The target is the UPF0102 protein D3Z36_07980, from Bacillota: MAGAKHNQRAKGMQYEKLAAEFLEQKGFQVLQHNFYSRYGEIDLIARDEGYLVFVEVKYRESSRSGYPLEAVDGRKRRKICRTADAYCLRYGYSEGTPCRFDVVGIRGDEIIHILDAFEYVR

The starting binder is an antibody Fv: VH: QVQLVQSGAEVKKPGASVKVSCKASGYTFTSYGINWVRQATGQGLEWMGWILPSSGVTGYAQKFQGRVTMTRNTSISTAYMELSSLRSEDTAVYYCARINKELGVYAFAYWGQGTTVTVSS VL: QSVLTQPPSVSAAPGQKVTISCSGSSSNIGRFSVSWYQQLPGTAPKLLIYDSNKRPSGIPDRFSGSKSGTSATLGITGLQTGDEADYYCGTRTDNLENFGVFGGGTKLTVL

Predicted structure:
Amino acid sequence: MAGAKHNQRAKGMQYEKLAAEFLEQKGFQVLQHNFYSRYGEIDLIARDEGYLVFVEVKYRESSRSGYPLEAVDGRKRRKICRTADAYCLRYGYSEGTPCRFDVVGIRGDEIIHILDAFEYVR
Amino acid sequence: QVQLVQSGAEVKKPGASVKVSCKASGYTFTSYGINWVRQATGQGLEWMGWILPSSGVTGYAQKFQGRVTMTRNTSISTAYMELSSLRSEDTAVYYCARINKELGVYAFAYWGQGTTVTVSS
Amino acid sequence: QSVLTQPPSVSAAPGQKVTISCSGSSSNIGRFSVSWYQQLPGTAPKLLIYDSNKRPSGIPDRFSGSKSGTSATLGITGLQTGDEADYYCGTRTDNLENFGVFGGGTKLTVL
Repeated sequence: MAGAKHNQRAKGMQYEKLAAEFLEQKGFQVLQHNFYSRYGEIDLIARDEGYLVFVEVKYRESSRSGYPLEAVDGRKRRKICRTADAYCLRYGYSEGTPCRFDVVGIRGDEIIHILDAFEYVR
Repeated sequence: QVQLVQSGAEVKKPGASVKVSCKASGYTFTSYGINWVRQATGQGLEWMGWILPSSGVTGYAQKFQGRVTMTRNTSISTAYMELSSLRSEDTAVYYCARINKELGVYAFAYWGQGTTVTVSS
Repeated sequence: QSVLTQPPSVSAAPGQKVTISCSGSSSNIGRFSVSWYQQLPGTAPKLLIYDSNKRPSGIPDRFSGSKSGTSATLGITGLQTGDEADYYCGTRTDNLENFGVFGGGTKLTVL
């Protein structure tokens, strides 16, 4: 049992709960936390304004203000998209379902939400 | 039933502060954010900001930045909005409001009864 | 200054139909759904329409909503004297410092 790894996972779950609370305050309906597939994982899945939204939560513990959150790299985007495909298949969402990929960034006490942060990739 | 019950009317002088309370019942207080919206006499509705009661995280409208503080006491299911450095144009009815997250949109399904704040000399 | 533009007043006779417009921009109504609120004299606003065209439970179907481009419309048919109220449109933005936005309100008079 790795105490440092356990602590990071516990902190990650706290930030994901905060992100979910924040999105719900904006009118999102959070459907699921931490959906896993053989391709990867998605932190949050929600509905917003008729869209099915797949959310990546990024956080930094640093208190340095002004430091930008890093973009989701192409390999991570592909994993998210394959996992989103698995979600849609499992829960019966058709190919015509409007979908979106958002990022919620948490930096100290600051929350940033980037709607449509990246497009679906094959 | 969801209810939001606000504190009573207040009369204040310019430069003072006012703190309005909003007591929630009929739901899990920490599961829903509280929004604050005001309405000056004969005017429209104006969003002031919100508080997430579980974490205490707030978001304030730019117009009120530096003058508004939103807090809560989760043990009594109560949210607070404090507005400082009051001016006559702050004379308004102040509402707390809550969304219904099952609707999937940002719309205020539940409203407090309103608290009239009058700022006069 | 309200962010969304509504006519200041409208009027019609009992039994008739009225529409109330709400004009916004690409950063609000053009991207996000519209809500409508009814405020009877001396009362808090009450949610009348959400998601541009949906009614909460208890709202009769003579109230309807629509949205096109950067504009929205509230329709009320079969007007009753009890419909005399102020009506507000609202929506959101993607700017956390001005997240909720409303119209200036429309006073409906039933003659």

The site centres on a target helix carrying Glu21, Phe22, Glu24, Gln25 and Lys26, with the acidic pair Asp48 and Glu49 nearby. The heavy chain (HC) covers much of the helix, while the light chain (LC) reaches the two acids. Binder residues are labelled HC or LC, and all others belong to the target. Numbering runs sequentially along each chain.

Plausible as they may be, all structures and binding effects here are computed, not measured. Each mutant is built from, and compared with, the best design so far, called the parent sequence.

Is LC p.Ser33Tyr an improvement or a regression in predicted binding? LC Ser33, in CDR-L1, hydrogen-bonds to Glu49 through both backbone and side chain.

Prediction: A regression. Tyrosine keeps the backbone bond and rests against Glu49, but the side-chain bond disappears, as does a backbone bond between HC Gly104 and Glu49. A short hydroxyl probably suits this carboxylate better than a bulky ring.

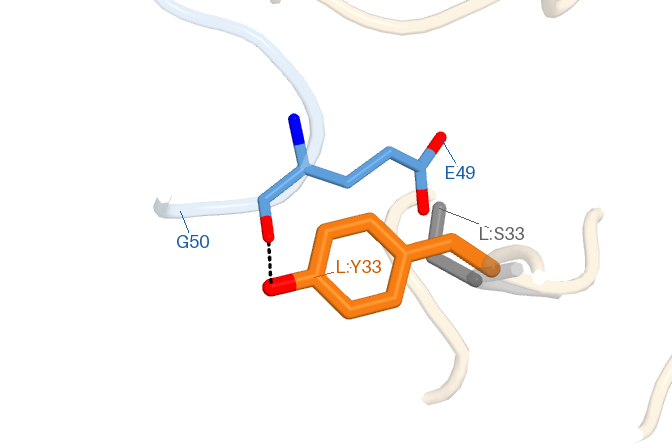
LC p.Ser33Tyr beside Glu49 and Gly50, with the old side chain gray, the new one orange and target residues blue. In every panel, a dashed line is a polar contact in that particular model; the discussion ignores those that don't recur across predictions.

Does combining HC p.Ser54Phe with LC p.Arg92Ser impair modelled binding? HC Ser54, in CDR-H2, grazes Glu21. LC Arg92, in CDR-L3, forms a salt bridge with Asp48 while lying near the similarly charged Lys26.

Prediction: Yes, severely. No reliable pose emerges. Serine cannot replace the salt bridge, and phenylalanine may crowd the helix, but the two effects cannot be separated.

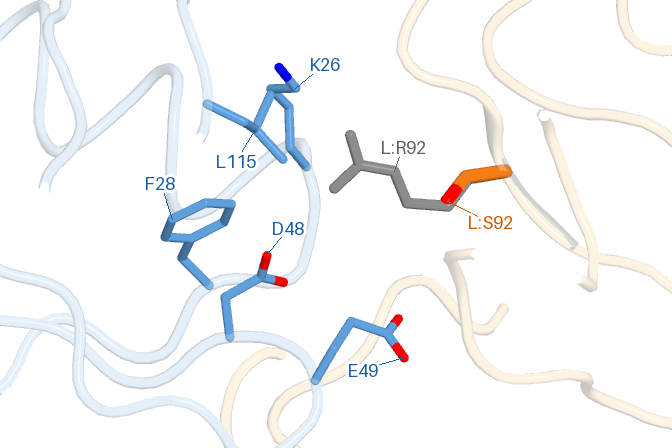
LC p.Arg92Ser, overlaid on the parent's pose, with Lys26, Phe28, Asp48, Glu49 and Leu115.

Is HC p.Glu102Asp neutral for computed binding? HC Glu102, in CDR-H3, only brushes Gln29.

Prediction: Yes, neutral, and the parent sequence stays. The shorter acid has no lasting target contact, and the HC Gly104 bond to Glu49 drops out. This peripheral side chain probably contributes little.

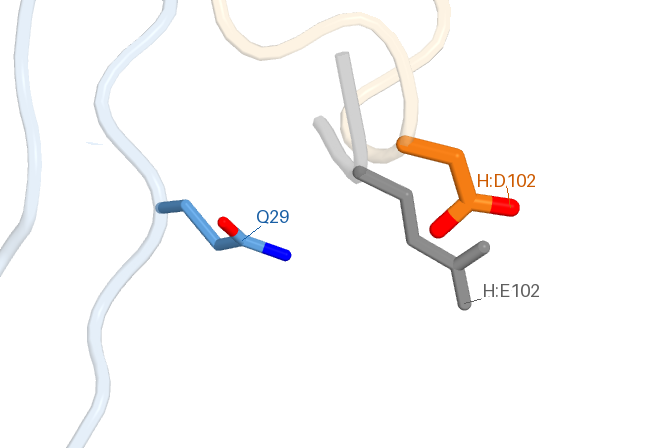
HC p.Glu102Asp near Gln29.

Could HC p.Leu52Met boost predicted affinity? HC Leu52, in CDR-H2, lies against Glu21, Phe22 and Gln25.

Prediction: No, binding likely stays level, so leucine remains. Methionine holds Glu21 and Phe22 but lets go of Gln25. Elsewhere, LC Arg31 gains a salt bridge to Asp116 while CDR-H3 loses backbone bonds, so gains and losses may cancel.

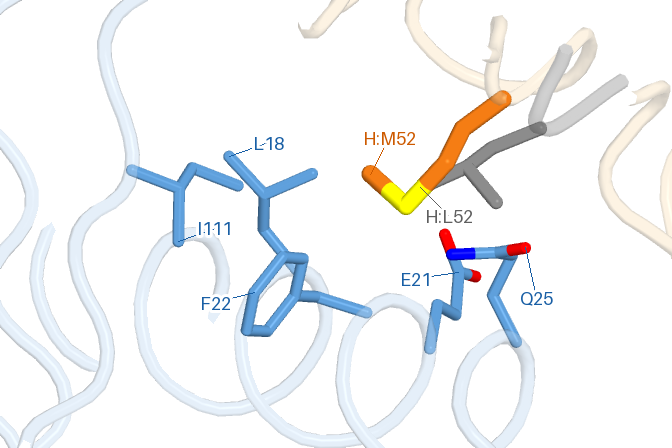
HC p.Leu52Met among Leu18, Glu21, Phe22, Gln25 and Ile111.

Does LC p.Ser33Gly improve on the parent's modelled binding or fall behind it? The serine meets Glu49 with both its hydroxyl and its backbone.

Prediction: It falls behind. Glycine retains only the backbone bond, and HC Gly33 loses its bond to Gln25. With both a larger and a smaller replacement faring worse, the serine's hydroxyl looks like the useful feature.

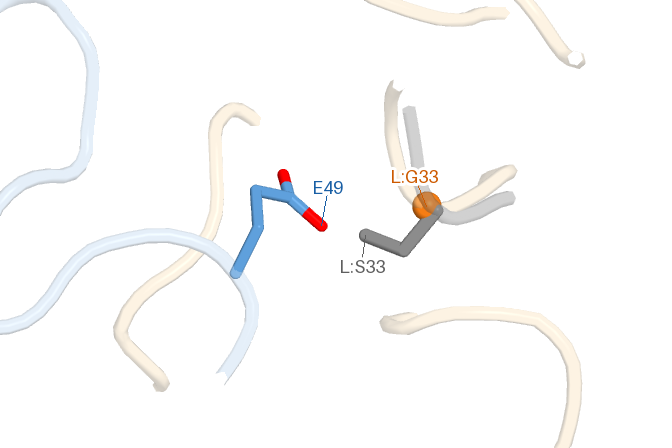
LC p.Ser33Gly next to Glu49.

Do HC p.Glu102His and LC p.Arg92Tyr together weaken expected binding? The glutamate skims Gln29, and the arginine pairs with Asp48.

Prediction: Yes, greatly. The binder cannot be placed with confidence. Both mutants lacking LC Arg92 fare badly, which suggests its charge matters, although each carries a second change that could share the blame.

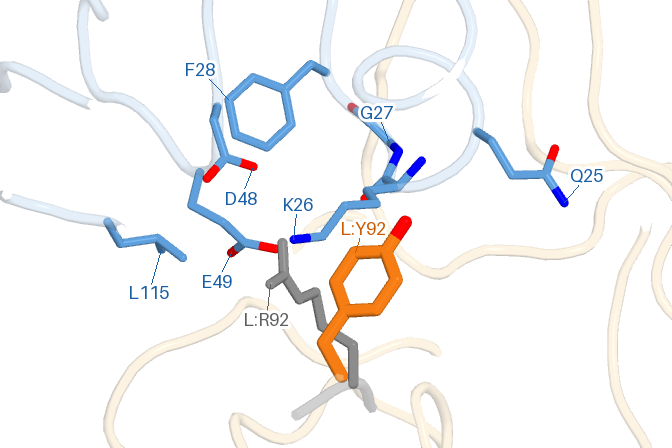
LC p.Arg92Tyr, overlaid on the parent's pose, with target residues including Lys26, Phe28, Asp48 and Glu49.

Is LC p.Phe99Ile a neutral change for predicted binding? The ring of LC Phe99, in CDR-L3, leans on Lys26.

Prediction: No, it is beneficial, and this mutant becomes the parent sequence. Isoleucine makes no consistent target contact here. However, HC Val57 now meets Ile111, and LC Arg31 touches Leu115 and pairs with Asp116, while CDR-H3 gives up backbone bonds to Gly27 and Glu49. The smaller side chain may let the binder settle differently, though its own contacts do not explain the gain.

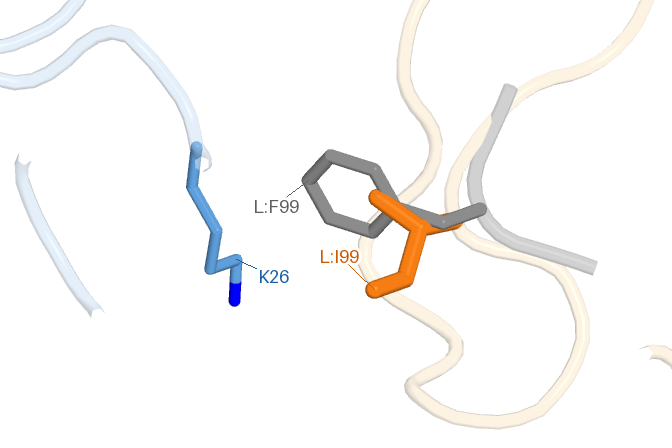
LC p.Phe99Ile beside Lys26.

Could HC p.Ser55Asp strengthen computed binding? HC Ser55, in CDR-H2, makes only glancing contact with Leu18.

Prediction: No, it likely reduces binding sharply. Aspartate presses against Leu18 but brings its negative charge close to Glu21. Repulsion, plus the cost of holding a charge against a hydrophobic side chain, is a plausible cause.

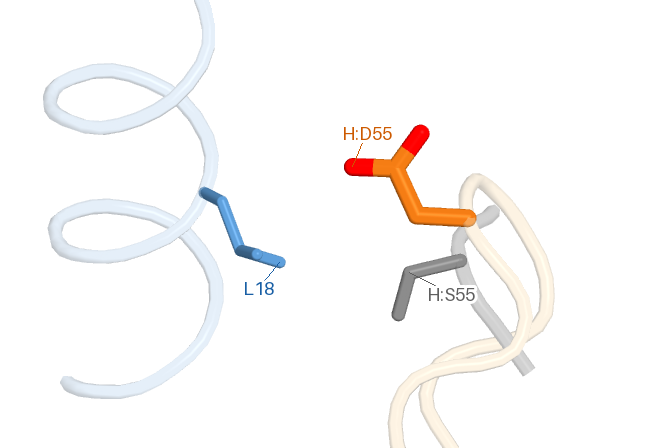
HC p.Ser55Asp near Leu18.

Is HC p.Trp50Met with HC p.Val105Thr a step forward or back in modelled binding? HC Trp50, in CDR-H2, covers Phe22 and Gln25, while HC Val105, in CDR-H3, just reaches Gly27.

Prediction: A step back. Methionine keeps Phe22, which LC Ile99 now also touches, but loses Gln25. Threonine merely skirts Gly27 and Glu49. Losing the broad indole ring may be the cost, though neither change is tested alone.

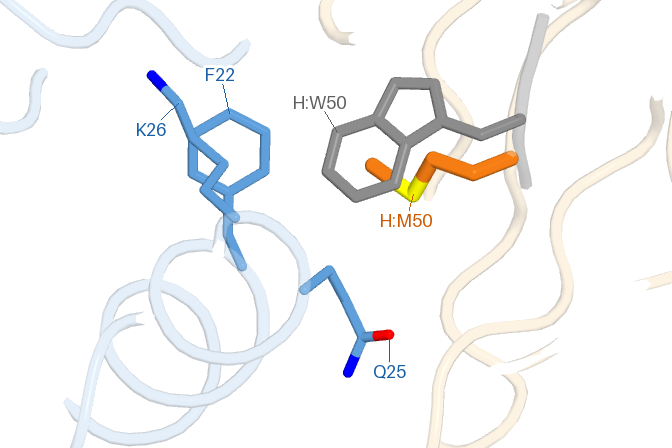
HC p.Trp50Met with Phe22, Gln25 and Lys26.

Does HC p.Ser55Tyr impair predicted binding? The parent's small serine scarcely reaches Leu18.

Prediction: No, it improves binding, and the change is carried forward. Tyrosine lies against both Leu18 and Glu21. Its ring probably covers helix surface that serine leaves open, without the charge that aspartate brings.

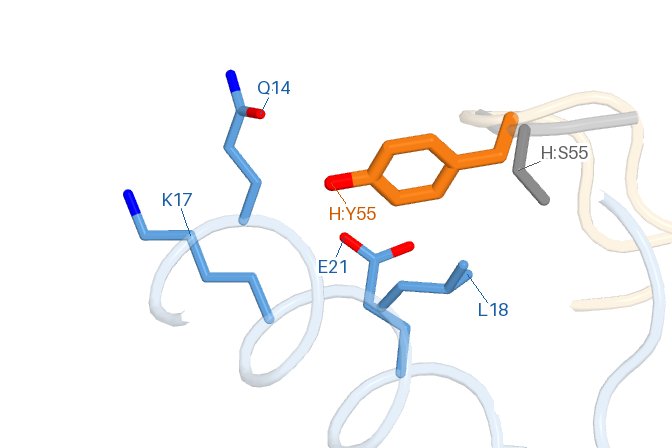
HC p.Ser55Tyr alongside Gln14, Lys17, Leu18 and Glu21.

Is the pair HC p.Tyr55Leu and LC p.Ser33Gly neutral for expected binding? The tyrosine covers Leu18 and Glu21, and the serine hydrogen-bonds to Glu49.

Prediction: No, it is highly detrimental. There is no dependable pose to inspect. The glycine change is unfavorable alone in an earlier parent, and removing the aromatic ring may compound that loss.

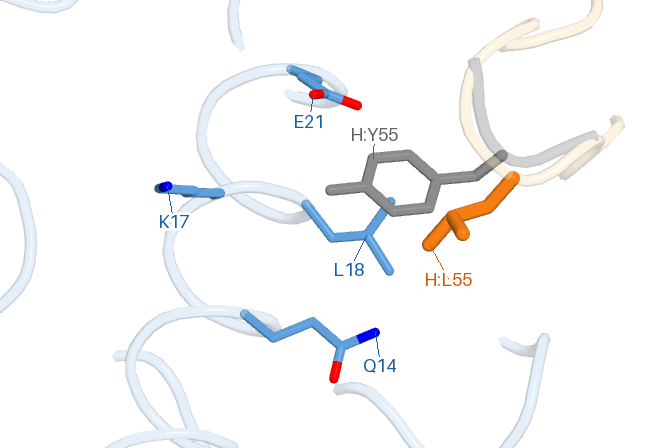
HC p.Tyr55Leu alongside Gln14, Lys17, Leu18 and Glu21.

Could HC p.Thr58Ser with LC p.Leu96Asn raise computed affinity? HC Thr58, in CDR-H2, has no stable target contact. LC Leu96, in CDR-L3, sits against Ile112 in this parent.

Prediction: Yes, it likely boosts binding, and both changes join the parent sequence. Asparagine keeps Ile112, touches His113 and hydrogen-bonds to the His113 backbone. HC Ser58 stays out of contact, and HC Lys101 loses its packing against Glu24. An amide suits the exposed backbone of a strand, making asparagine the likelier contributor, but the pairing leaves that unproven.

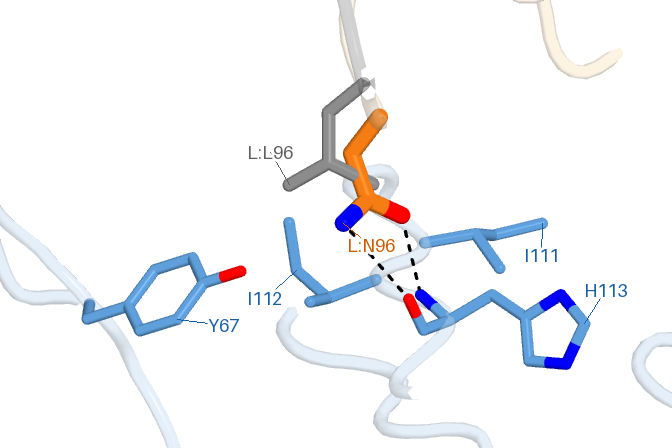
LC p.Leu96Asn with Tyr67, Ile111, Ile112 and His113.

Is HC p.Ser31Thr better or worse than the parent in predicted binding? HC Ser31, in CDR-H1, lightly touches Gln25.

Prediction: Neither; it performs on par and is not kept. Threonine touches Gln25 just as lightly, so its extra methyl group seems to find nothing to hold.

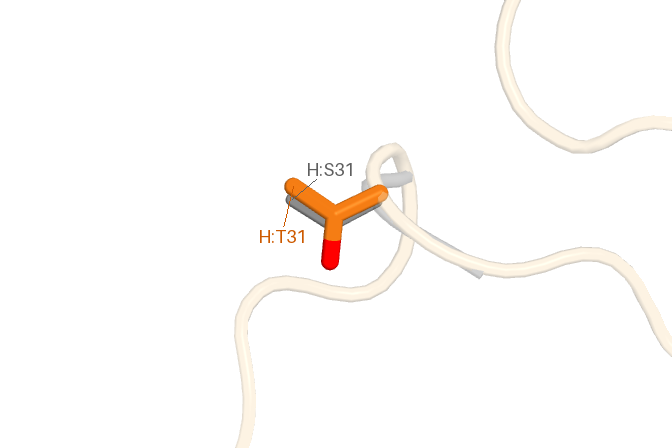
HC p.Ser31Thr, with no target residue near enough to be drawn.

Does HC p.Tyr106Phe harm modelled binding? HC Tyr106, in CDR-H3, rests on Gln25 and Lys26.

Prediction: No, binding is left intact, though the parent keeps tyrosine. Phenylalanine stays on Lys26 and loses Gln25, suggesting that the hydroxyl is dispensable.

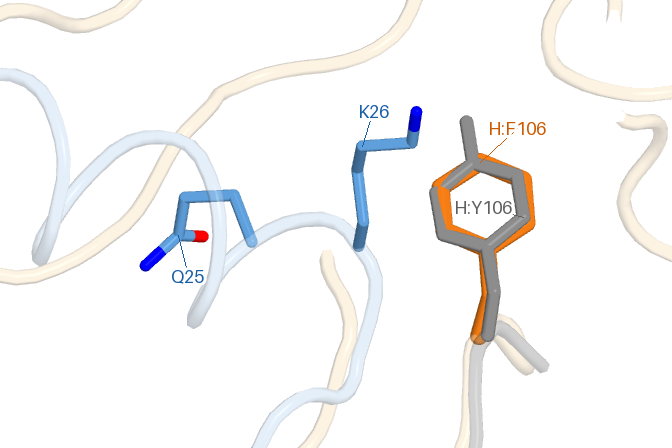
HC p.Tyr106Phe beside Gln25 and Lys26.

Is HC p.Pro53Leu neutral as far as computed binding goes? HC Pro53, in CDR-H2, makes no persistent contact with the target.

Prediction: Yes, neutral, so proline stays. Leucine's backbone hydrogen-bonds to Glu21, plausibly through the amide hydrogen that proline lacks, and HC Lys101 settles against Glu24 again. The contacts do not explain why this brings no gain.

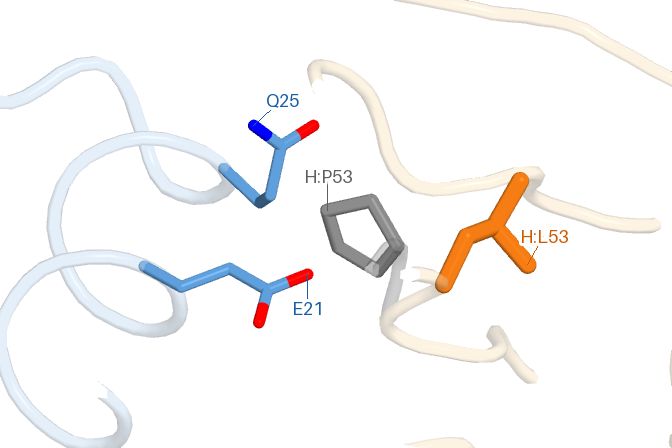
HC p.Pro53Leu near Glu21 and Gln25.

Could HC p.Tyr106Asp with LC p.Asp94Val enhance predicted affinity? The tyrosine lies across Gln25 and Lys26, while LC Asp94, in CDR-L3, grazes Leu115.

Prediction: No, binding likely falls steeply. HC Asp106 hardly reaches Lys26, and LC Val94 has no steady partner. LC Arg92 gains a salt bridge to Glu49 but loses its hold on Lys26, and LC Arg31 leaves Leu115. Since phenylalanine is tolerated at HC 106, losing the ring is a reasonable suspect, although the valine may contribute.

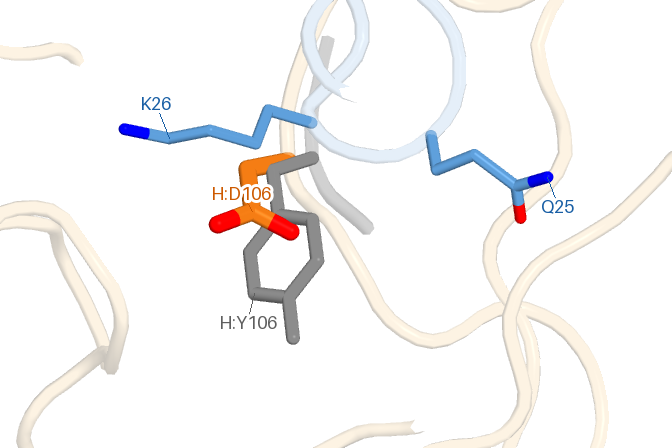
HC p.Tyr106Asp beside Gln25 and Lys26.

Is HC p.Val105Ile an improvement or a regression in expected binding? The valine sits at the fringe of Lys26, Gly27 and Glu49.

Prediction: Neither; it matches the parent, which is retained. Isoleucine only brushes Gly27 and Glu49, so the added bulk probably buries little new surface.

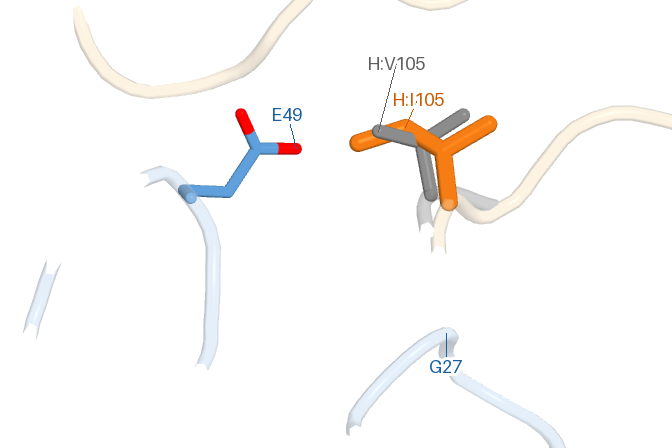
HC p.Val105Ile near Gly27 and Glu49.

The best design overall carries HC p.Ser55Tyr, HC p.Thr58Ser, LC p.Leu96Asn and LC p.Phe99Ile. It has a confidently modelled interface and is predicted to bind far better than the start.

Its sequence is: VH: QVQLVQSGAEVKKPGASVKVSCKASGYTFTSYGINWVRQATGQGLEWMGWILPSYGVSGYAQKFQGRVTMTRNTSISTAYMELSSLRSEDTAVYYCARINKELGVYAFAYWGQGTTVTVSS VL: QSVLTQPPSVSAAPGQKVTISCSGSSSNIGRFSVSWYQQLPGTAPKLLIYDSNKRPSGIPDRFSGSKSGTSATLGITGLQTGDEADYYCGTRTDNNENIGVFGGGTKLTVL

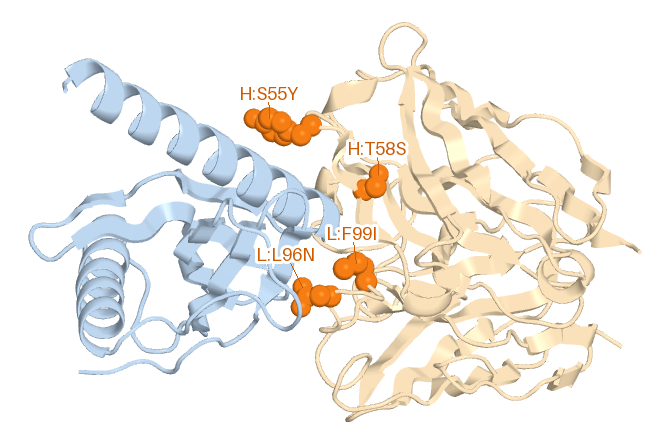
The whole final complex, with the target pale blue, the binder pale orange and side chains that differ from the start as orange spheres.

Along the target helix, the predictions favor broad, uncharged side chains. HC Tyr55 covers Lys17, Leu18 and Glu21, HC Trp50 meets Phe22, and either leucine or methionine serves at HC 52. HC 106 accepts tyrosine or phenylalanine against Lys26. At LC 99, isoleucine is preferred to phenylalanine, and it touches Lys26 in the final model.

Around the helix, they favor well-placed polar groups: a small hydroxyl at LC 33 for Glu49 and, on the evidence of paired changes, arginine at LC 92 for Asp48 and an amide at LC 96 for the His113 backbone. Salt bridges from HC Lys101 to Glu24 and from LC Arg31 to Asp116 round out the modelled interface.

Conservative changes at HC 31, 102 and 105 make little predicted difference. The clearest things to avoid are a negative charge at HC 55, beside Glu21, and loss of the LC Ser33 hydroxyl. Paired changes also caution against removing LC Arg92 or the aromatic rings at HC 50, 55 and 106.